# Mutating a minibinder against UPF0342 protein LOT_0200

The target was the UPF0342 protein LOT_0200 from *Lentilactobacillus*.

Target sequence: MNEKMTATTNQLQAELIASDEFTEIQAAYEELKKNLDDYKVFNDFQHAQQNLQQKQMQGVQPTQEEIQNIQAIAGKMRDSKPISELMTKEKALSQLLSDINETVTKPISDLYKS

Starting binder sequence: MSEPLDPLDRLYFYAPALTPEMRREFRRLVRWLRRQGFSDEDIELLAFAFARNERRNLRRRLR

Modelled complex:
Amino acid sequence: MNEKMTATTNQLQAELIASDEFTEIQAAYEELKKNLDDYKVFNDFQHAQQNLQQKQMQGVQPTQEEIQNIQAIAGKMRDSKPISELMTKEKALSQLLSDINETVTKPISDLYKS
Amino acid sequence: MSEPLDPLDRLYFYAPALTPEMRREFRRLVRWLRRQGFSDEDIELLAFAFARNERRNLRRRLR
Repeated sequence: MNEKMTATTNQLQAELIASDEFTEIQAAYEELKKNLDDYKVFNDFQHAQQNLQQKQMQGVQPTQEEIQNIQAIAGKMRDSKPISELMTKEKALSQLLSDINETVTKPISDLYKS
Repeated sequence: MSEPLDPLDRLYFYAPALTPEMRREFRRLVRWLRRQGFSDEDIELLAFAFARNERRNLRRRLR
């Protein structure tokens, strides 16, 4: 990546860091960490996802008990206000990154449309 | 092009490494989760967990 492109990308990163989307997700995550029971549920779910992904990669079928346990943790995730608020902010950040990508790549799409 | 993008497809933009491999891995995971009988609500939660875990894994040299 040339020097001008690197400098522009660094400016974009600075704007992302200052954005409402980024600062709000930071605040939501700090709030979640303060709620220790909810934070445990959150991390239990993260671990459960990793275990499912490993089984998928190994071709191993999860047991019905494993599926039901993950569904139970998912229910606790949905019932948690700090987790739900974090996810709302994560969705907003994901949309911002999607908008940035669409803007940057539009000339490529335009090249092939005719 | 009239079809809306699957909301789960946009999660690869959330991960720091926006690679075609990650997109393919994510789609395989979602299809597999559906085959296991997970609801779309649960799959959304699992997809966000996937994205967070990919970010955590990028900090480790063992990826």

None of these binders was made or tested; all structures and binding effects are computed predictions.

## Step 1: E25Q

The mutation E25Q, in the binder's second helix, was predicted to be harmless. Neither glutamate nor glutamine kept a lasting contact with the target, so removing the charge had no obvious interaction to disturb. The starting design remained the current lead.

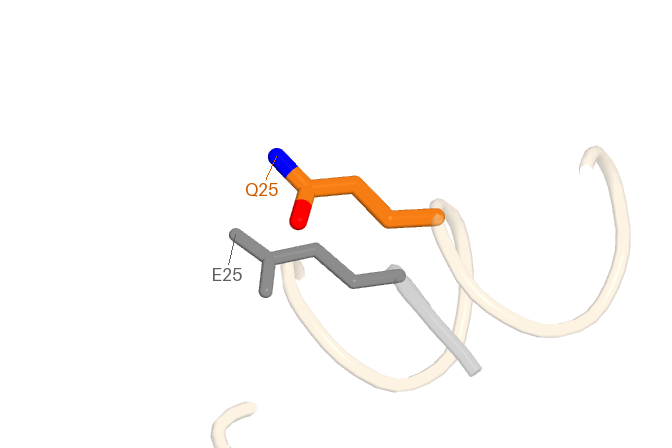
E25Q, with the old side chain in gray and the new in orange; target residues, blue in the close-ups, are too distant to appear here. Only one of the repeated predictions is pictured each time, with dashes for its possible hydrogen bonds; a bond that most other predictions lack is treated as absent in the text.

## Step 2: D42T

With D42T in helix 3, the binder ranked level with the current lead. The aspartate had formed a salt bridge with target R78, whereas threonine hydrogen-bonded to target Q71 and rested against A74. The new interactions may have offset the lost charge pair. The mutation was not kept.

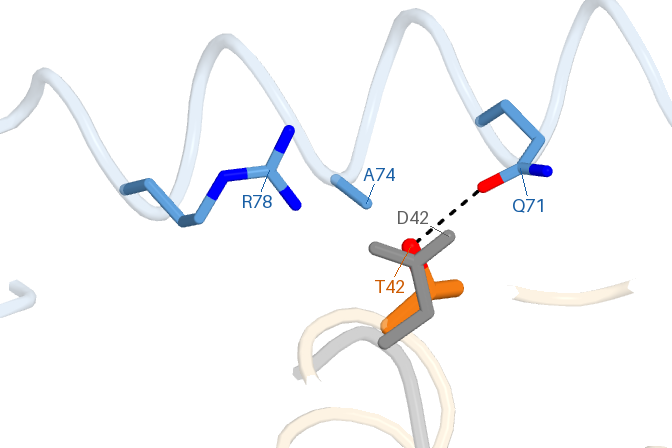
D42T beside target Q71, A74 and R78.

## Step 3: P4A, L45A and L46F

This step combined P4A in the N-terminal loop with L45A and L46F in helix 3, and it came out ahead in the prediction. Binder position 4 had no persistent target contact before or after. L45 had lain against target F45, A74, M77, R78 and M87, of which the smaller alanine retained F45 and M87. Phenylalanine at position 46 kept leucine's contacts with target F45, Q49 and L52 and also reached I70.

Contacts along helix 2 shifted too: binder E25, R28 and L29 met target M57, Q56 and L52, respectively, while binder W32 and Q36 gave up some interactions. Shrinking one side chain and enlarging its neighbor may have seated the binder better on this largely hydrophobic surface, but no single mutation could be credited. The triple mutant became the current lead.

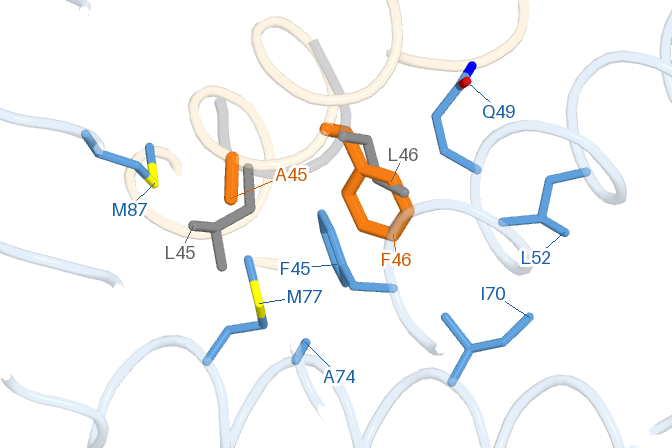
L46F and L45A among target F45, Q49, L52, I70, A74, M77 and M87.

## Step 4: A45W

A45W, in helix 3, was predicted to impair binding. Tryptophan added target M77 and R78 to alanine's contacts with F45 and M87, but binder E41 and D42 no longer leaned against R78. The bulky ring probably intruded on the arrangement of those acidic residues around the arginine, so touching more target residues brought no benefit. Alanine stayed.

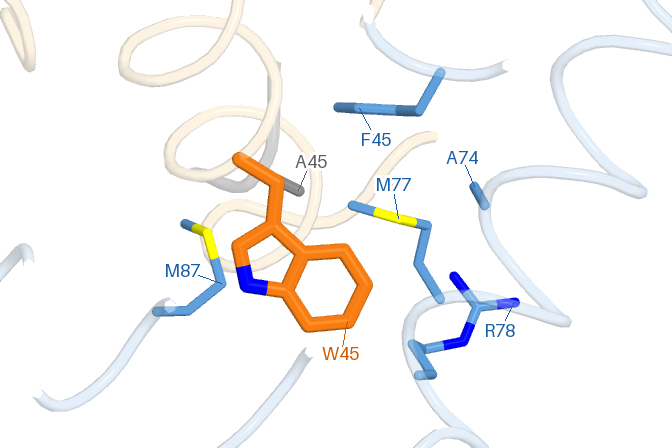
A45W with target F45, A74, M77, R78 and M87.

## Step 5: F13I, A17F and L29Q

Together, F13I in helix 1, A17F in the following loop and L29Q in helix 2 left the ranking essentially unchanged. Isoleucine preserved phenylalanine's contacts with target L97, S98 and N101, and neither residue at binder position 17 engaged the target consistently. L29 had touched target L52 and Q53; glutamine touched L52 and Q56 and hydrogen-bonded to Q49. Opposing effects could have canceled within the group, which was not carried forward.

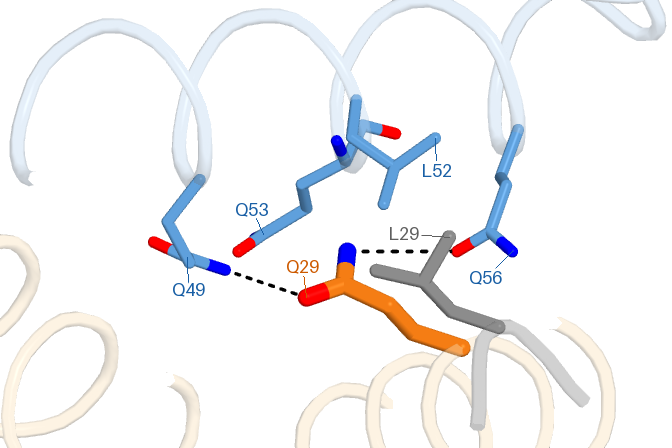
L29Q near target Q49, L52, Q53 and Q56.

## Step 6: N57R

Introducing N57R late in helix 3 made no appreciable difference to the prediction. Asparagine had only grazed target Q50, and arginine found no regular partner despite its length and positive charge. The current lead kept N57.

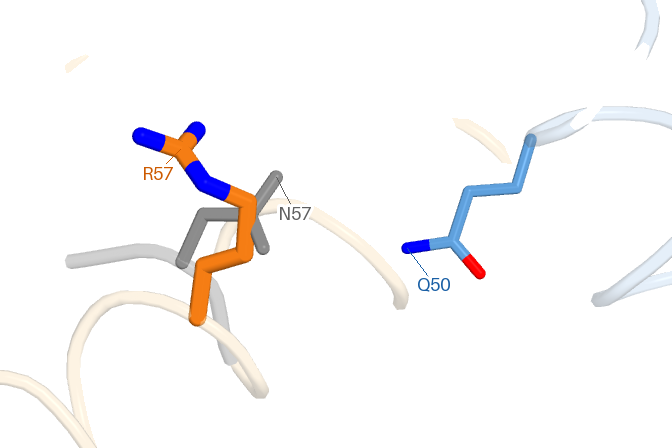
N57R and target Q50.

## Step 7: L29Q

On its own, L29Q in helix 2 was predicted to be harmless. In place of leucine's contacts with target L52 and Q53, glutamine lay against L52 and Q56 and formed hydrogen bonds with Q49 and Q56. Meanwhile, binder F46 lost touch with target L52. Polar groups must give up water to pair at an interface, which may explain why the new hydrogen bonds yielded no net gain. Leucine was retained.

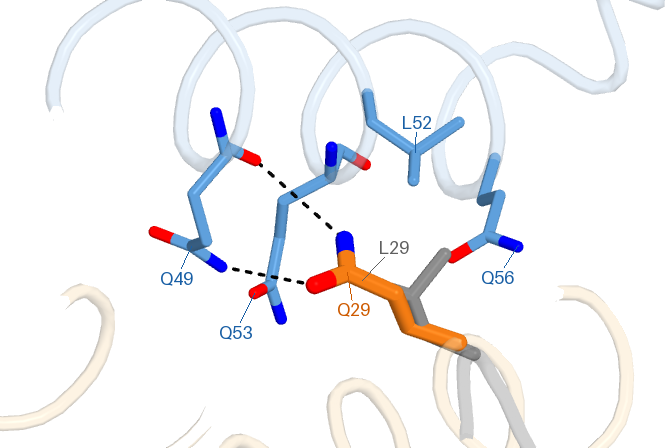
L29Q alongside target Q49, L52, Q53 and Q56.

## Step 8: F48M

The helix 3 mutation F48M came out neither ahead nor behind. Methionine covered the same target residues as phenylalanine, M87, E90 and K91, although binder F13 lost its contact with target L97. This patch, which includes the aliphatic stretches of two charged side chains, apparently accepted a flexible hydrophobic group as readily as a ring. The current lead was unchanged.

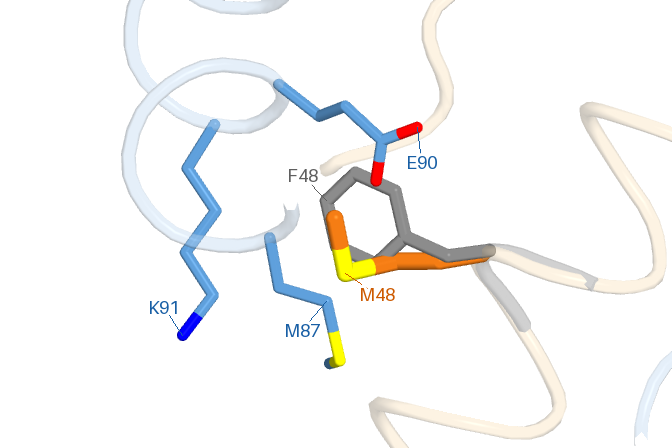
F48M against target M87, E90 and K91.

## Step 9: L11N, F26W and F38W

A variant carrying L11N in helix 1, F26W in helix 2 and F38W in the loop before helix 3 ranked lower than the current lead. Binder positions 11 and 26 only skimmed the target in either form. F38 had nestled against target I70, Q71 and A74; tryptophan reached I67 instead of A74 and added a hydrogen bond to Q71. Binder E25, R28 and W32 lost contacts with target M57, Q56 and L52, respectively.

The larger rings may have displaced helix 2, or losing L11 may have loosened the binder's own core. The step could not separate these possibilities, and all three mutations were dropped.

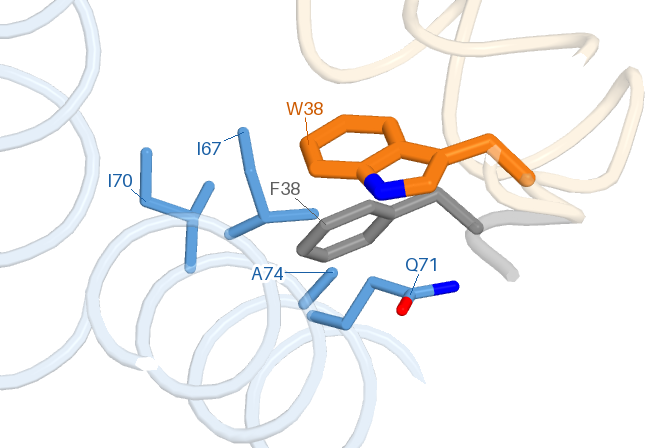
F38W with target I67, I70, Q71 and A74.

## Step 10: E25Q

E25Q, now made in the design from step 3, was again neutral in the prediction. In this background the helix 2 glutamate touched target M57. Glutamine kept that contact and showed a backbone hydrogen bond to target Q53. The charge seemed unimportant even with the residue at the interface, and E25 stayed.

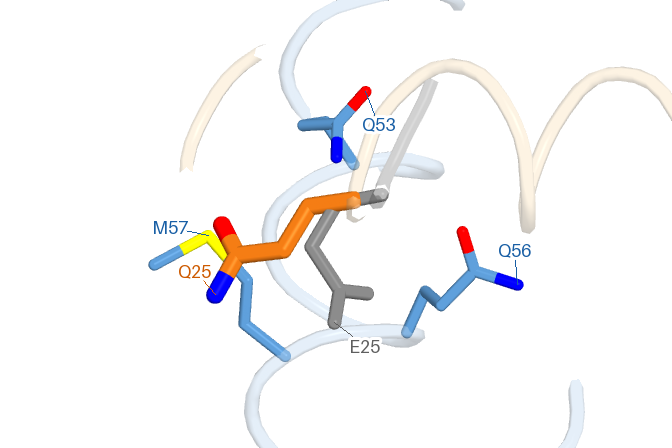
E25Q near target Q53, Q56 and M57.

## Step 11: A17F

A17F alone, in the loop between helices 1 and 2, was predicted to improve binding. Neither alanine nor phenylalanine held a consistent contact with the target, so direct interactions did not explain the result. Farther away, binder F50 gained a contact with target Q53, but that had also appeared in variants that ranked level or lower.

The ring might have helped organize the binder's own helices. If so, F13I and L29Q masked the benefit in step 5. The A17F variant became the current lead.

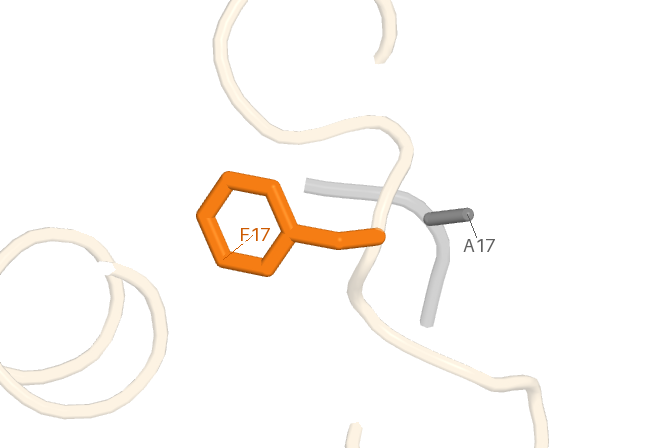
A17F, with no target residue near enough to be shown.

## Step 12: A49H

A49H, in helix 3, was predicted to destabilize the complex severely. Alanine had sat against target F45 and Q49, with a backbone hydrogen bond to Q46. Histidine contacted target F42, F45, Q46 and M77 and lacked that bond. The changes extended to helix 1, where binder R10 lost its hydrogen bond to target S94 and binder F13 parted from target L97 and N101.

A space suited to a methyl group probably could not take a polar ring without shifting the binder. The mutation was discarded.

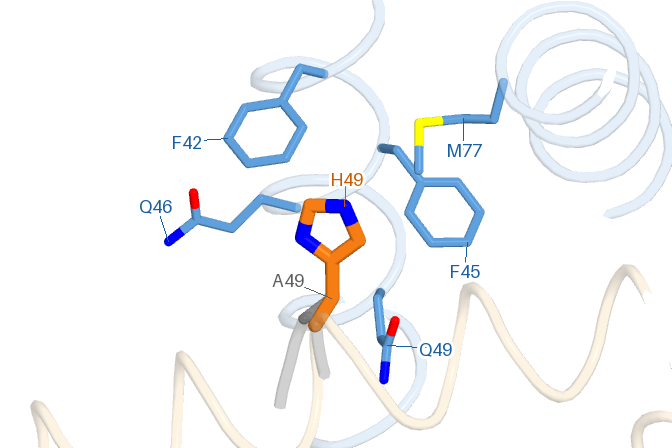
A49H among target F42, F45, Q46, Q49 and M77.

## Step 13: F13I, R23G and L29Q

Combining F13I in helix 1 with R23G and L29Q in helix 2 put the design far behind in the prediction. Where F13 had covered target L97, S98 and N101, isoleucine merely brushed S94. Binder Q29 again met target Q49, L52 and Q56, and position 23 had no stable target partner in either form.

This sequence differed from the step 5 variant only by R23G, which suggested that glycine, a poor helix former, had unsettled the binder's structure. Some of the gap could also reflect F13I and L29Q canceling the benefit of A17F. None of the three mutations was kept.

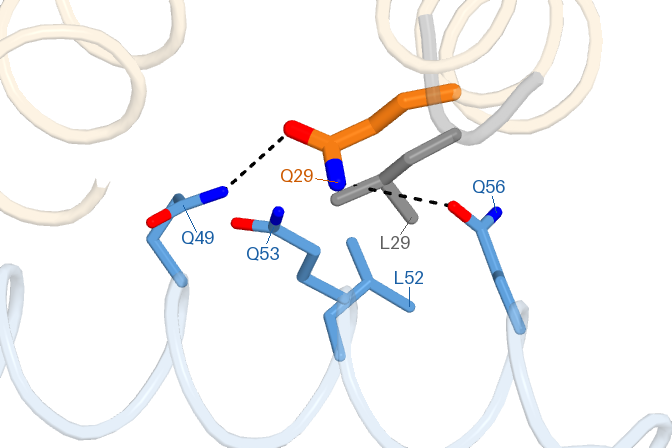
L29Q with target Q49, L52, Q53 and Q56.

## Step 14: N57R

In the background containing F17, N57R ranked about even with the current lead. As before, a glancing contact with target Q50 disappeared and nothing lasting replaced it, consistent with this end of helix 3 contributing little. Arginine was not adopted.

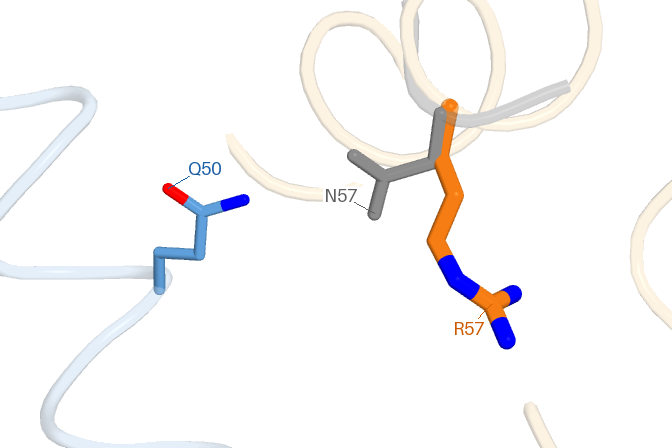
N57R shown with target Q50.

## Step 15: F38H

The loop mutation F38H was predicted to be very harmful. Phenylalanine had fitted against target I70, Q71 and A74, but the histidine variant could not be placed reliably on the target, so its contacts could not be interpreted. A smaller, more polar ring plausibly suited this mostly nonpolar patch poorly. The current lead retained F38.

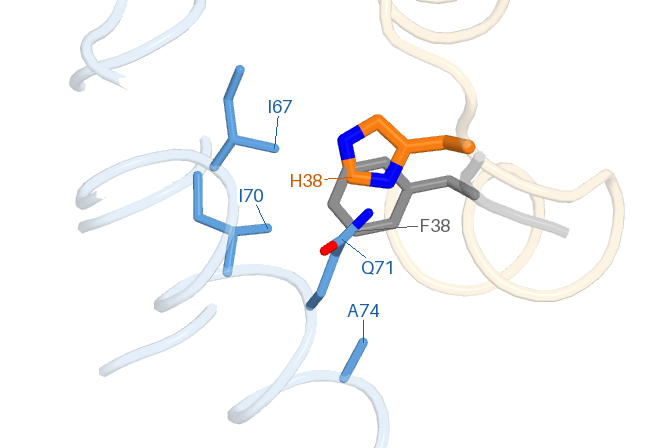
F38H with target I67, I70, Q71 and A74.

## Step 16: N57H

Predicted binding hardly moved with N57H in helix 3. Like arginine, histidine lost asparagine's faint contact with target Q50 and established no other. With three different side chains ranking alike, the position looked permissive, and N57 remained.

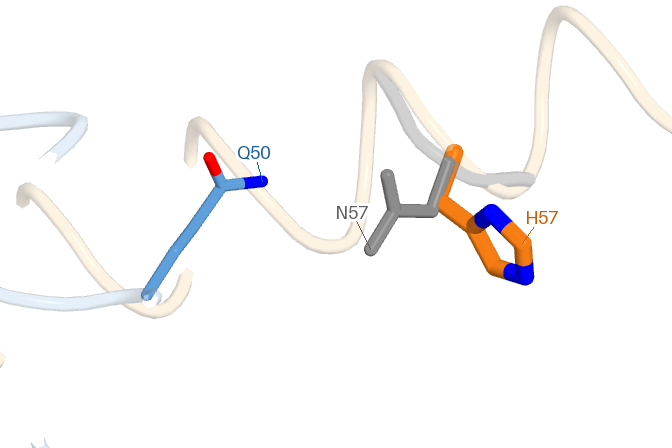
N57H and target Q50.

## Step 17: L29Y

The design with L29Y in helix 2 came out behind in the prediction. Tyrosine retained leucine's contacts with target L52 and Q53, reached Q56 and hydrogen-bonded to the backbone of Q49. Around it, binder W32, Q36 and F38 gained contacts, while Y14, E25 and R28 lost theirs with target L97, Q53 and Q56, respectively. Accommodating the large ring may have cost more than the new interactions returned, and it was not carried forward.

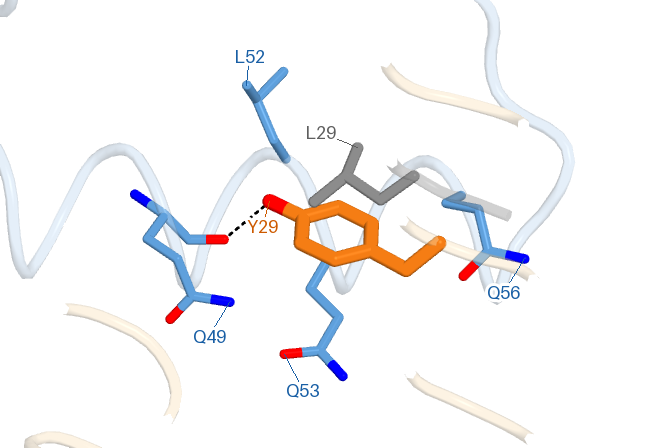
L29Y beside target Q49, L52, Q53 and Q56.

## Step 18: L29G

At the same position, L29G was predicted to be harmless. Glycine gave up leucine's contacts with target L52 and Q53 and made a backbone hydrogen bond to Q56. Taken with the glutamine and tyrosine results, this suggested that the leucine side chain was dispensable and that excess bulk was the greater risk. The current lead stayed as it was.

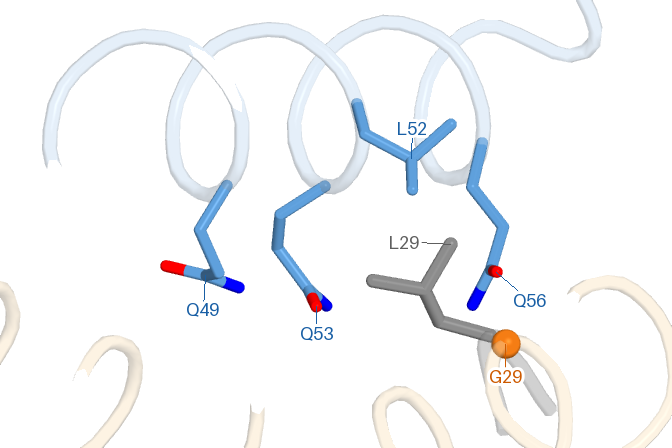
L29G near target Q49, L52, Q53 and Q56.

## Step 19: F38Y

With F38Y in the loop before helix 3, the binder ranked far lower. Tyrosine hydrogen-bonded to the backbone of target I67 and rested on I67 and Q71, but lost phenylalanine's contacts with I70 and A74. Binder Q36 also lost its backbone hydrogen bond to target Q71. Making room for the added hydroxyl and giving it a partner probably drew the ring out of its nonpolar seat. The mutation was rejected.

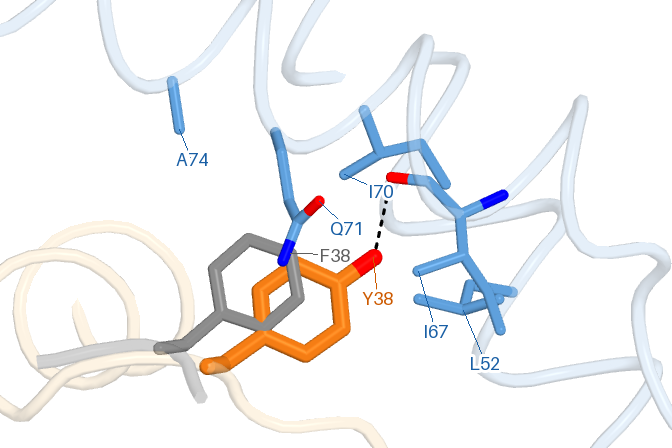
F38Y among target L52, I67, I70, Q71 and A74.

## The final design

The best design overall came from step 11. It carried P4A, A17F, L45A and L46F, ranked higher than the starting binder and had a confidently predicted interface.

Final binder sequence: MSEALDPLDRLYFYAPFLTPEMRREFRRLVRWLRRQGFSDEDIEAFAFAFARNERRNLRRRLR

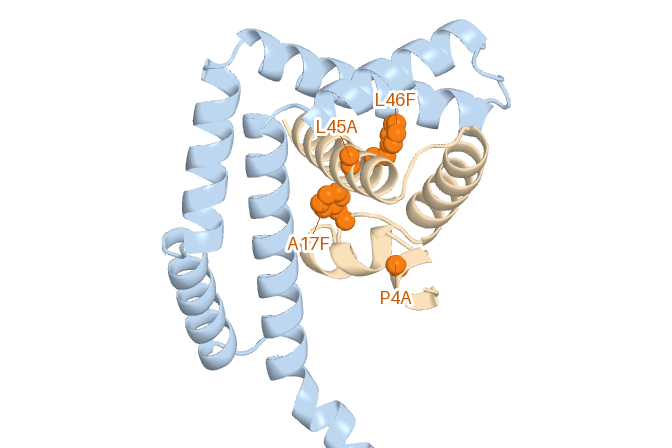
The final complex, with the target in pale blue, the binder in pale orange and the side chains that differ from the start as orange spheres.

## What this target wants from a binder

The predictions favored an interface built around binder helix 3, with small and large hydrophobic side chains side by side. Alanines at positions 45 and 49 sat against target F45, while binder F46 stretched across target F45, Q49, L52 and I70, although A45 and F46 were only introduced together with P4A. Position 48 accepted phenylalanine or methionine against target M87, E90 and K91. In the preceding loop, phenylalanine was preferred at position 38, facing target I70, Q71 and A74.

Polar contacts bordered this center in the model. Binder D42, E44 and R52 paired with target R78, K91 and E90, respectively, though threonine served about as well at position 42. Binder N53 hydrogen-bonded to target Q46 and Q49. Aromatic residues extended the interface, with binder F13 and Y14 around target L97 and binder W32 on target L52, P62 and I67. Most of these supporting positions were never varied alone. Away from the target, phenylalanine was favored over alanine at binder position 17, for reasons the contacts left open.

The predictions argued most strongly against histidine at binder position 49 and the polar rings of histidine and tyrosine at 38. They also disfavored tryptophan at 45, tyrosine at 29 and probably glycine at 23. Positions 25 and 57 tolerated the substitutions tried, and 29 tolerated glutamine or glycine. Overall, the predictions favored matching side-chain size to the available space and preserving hydrophobic fit over adding hydrogen bonds.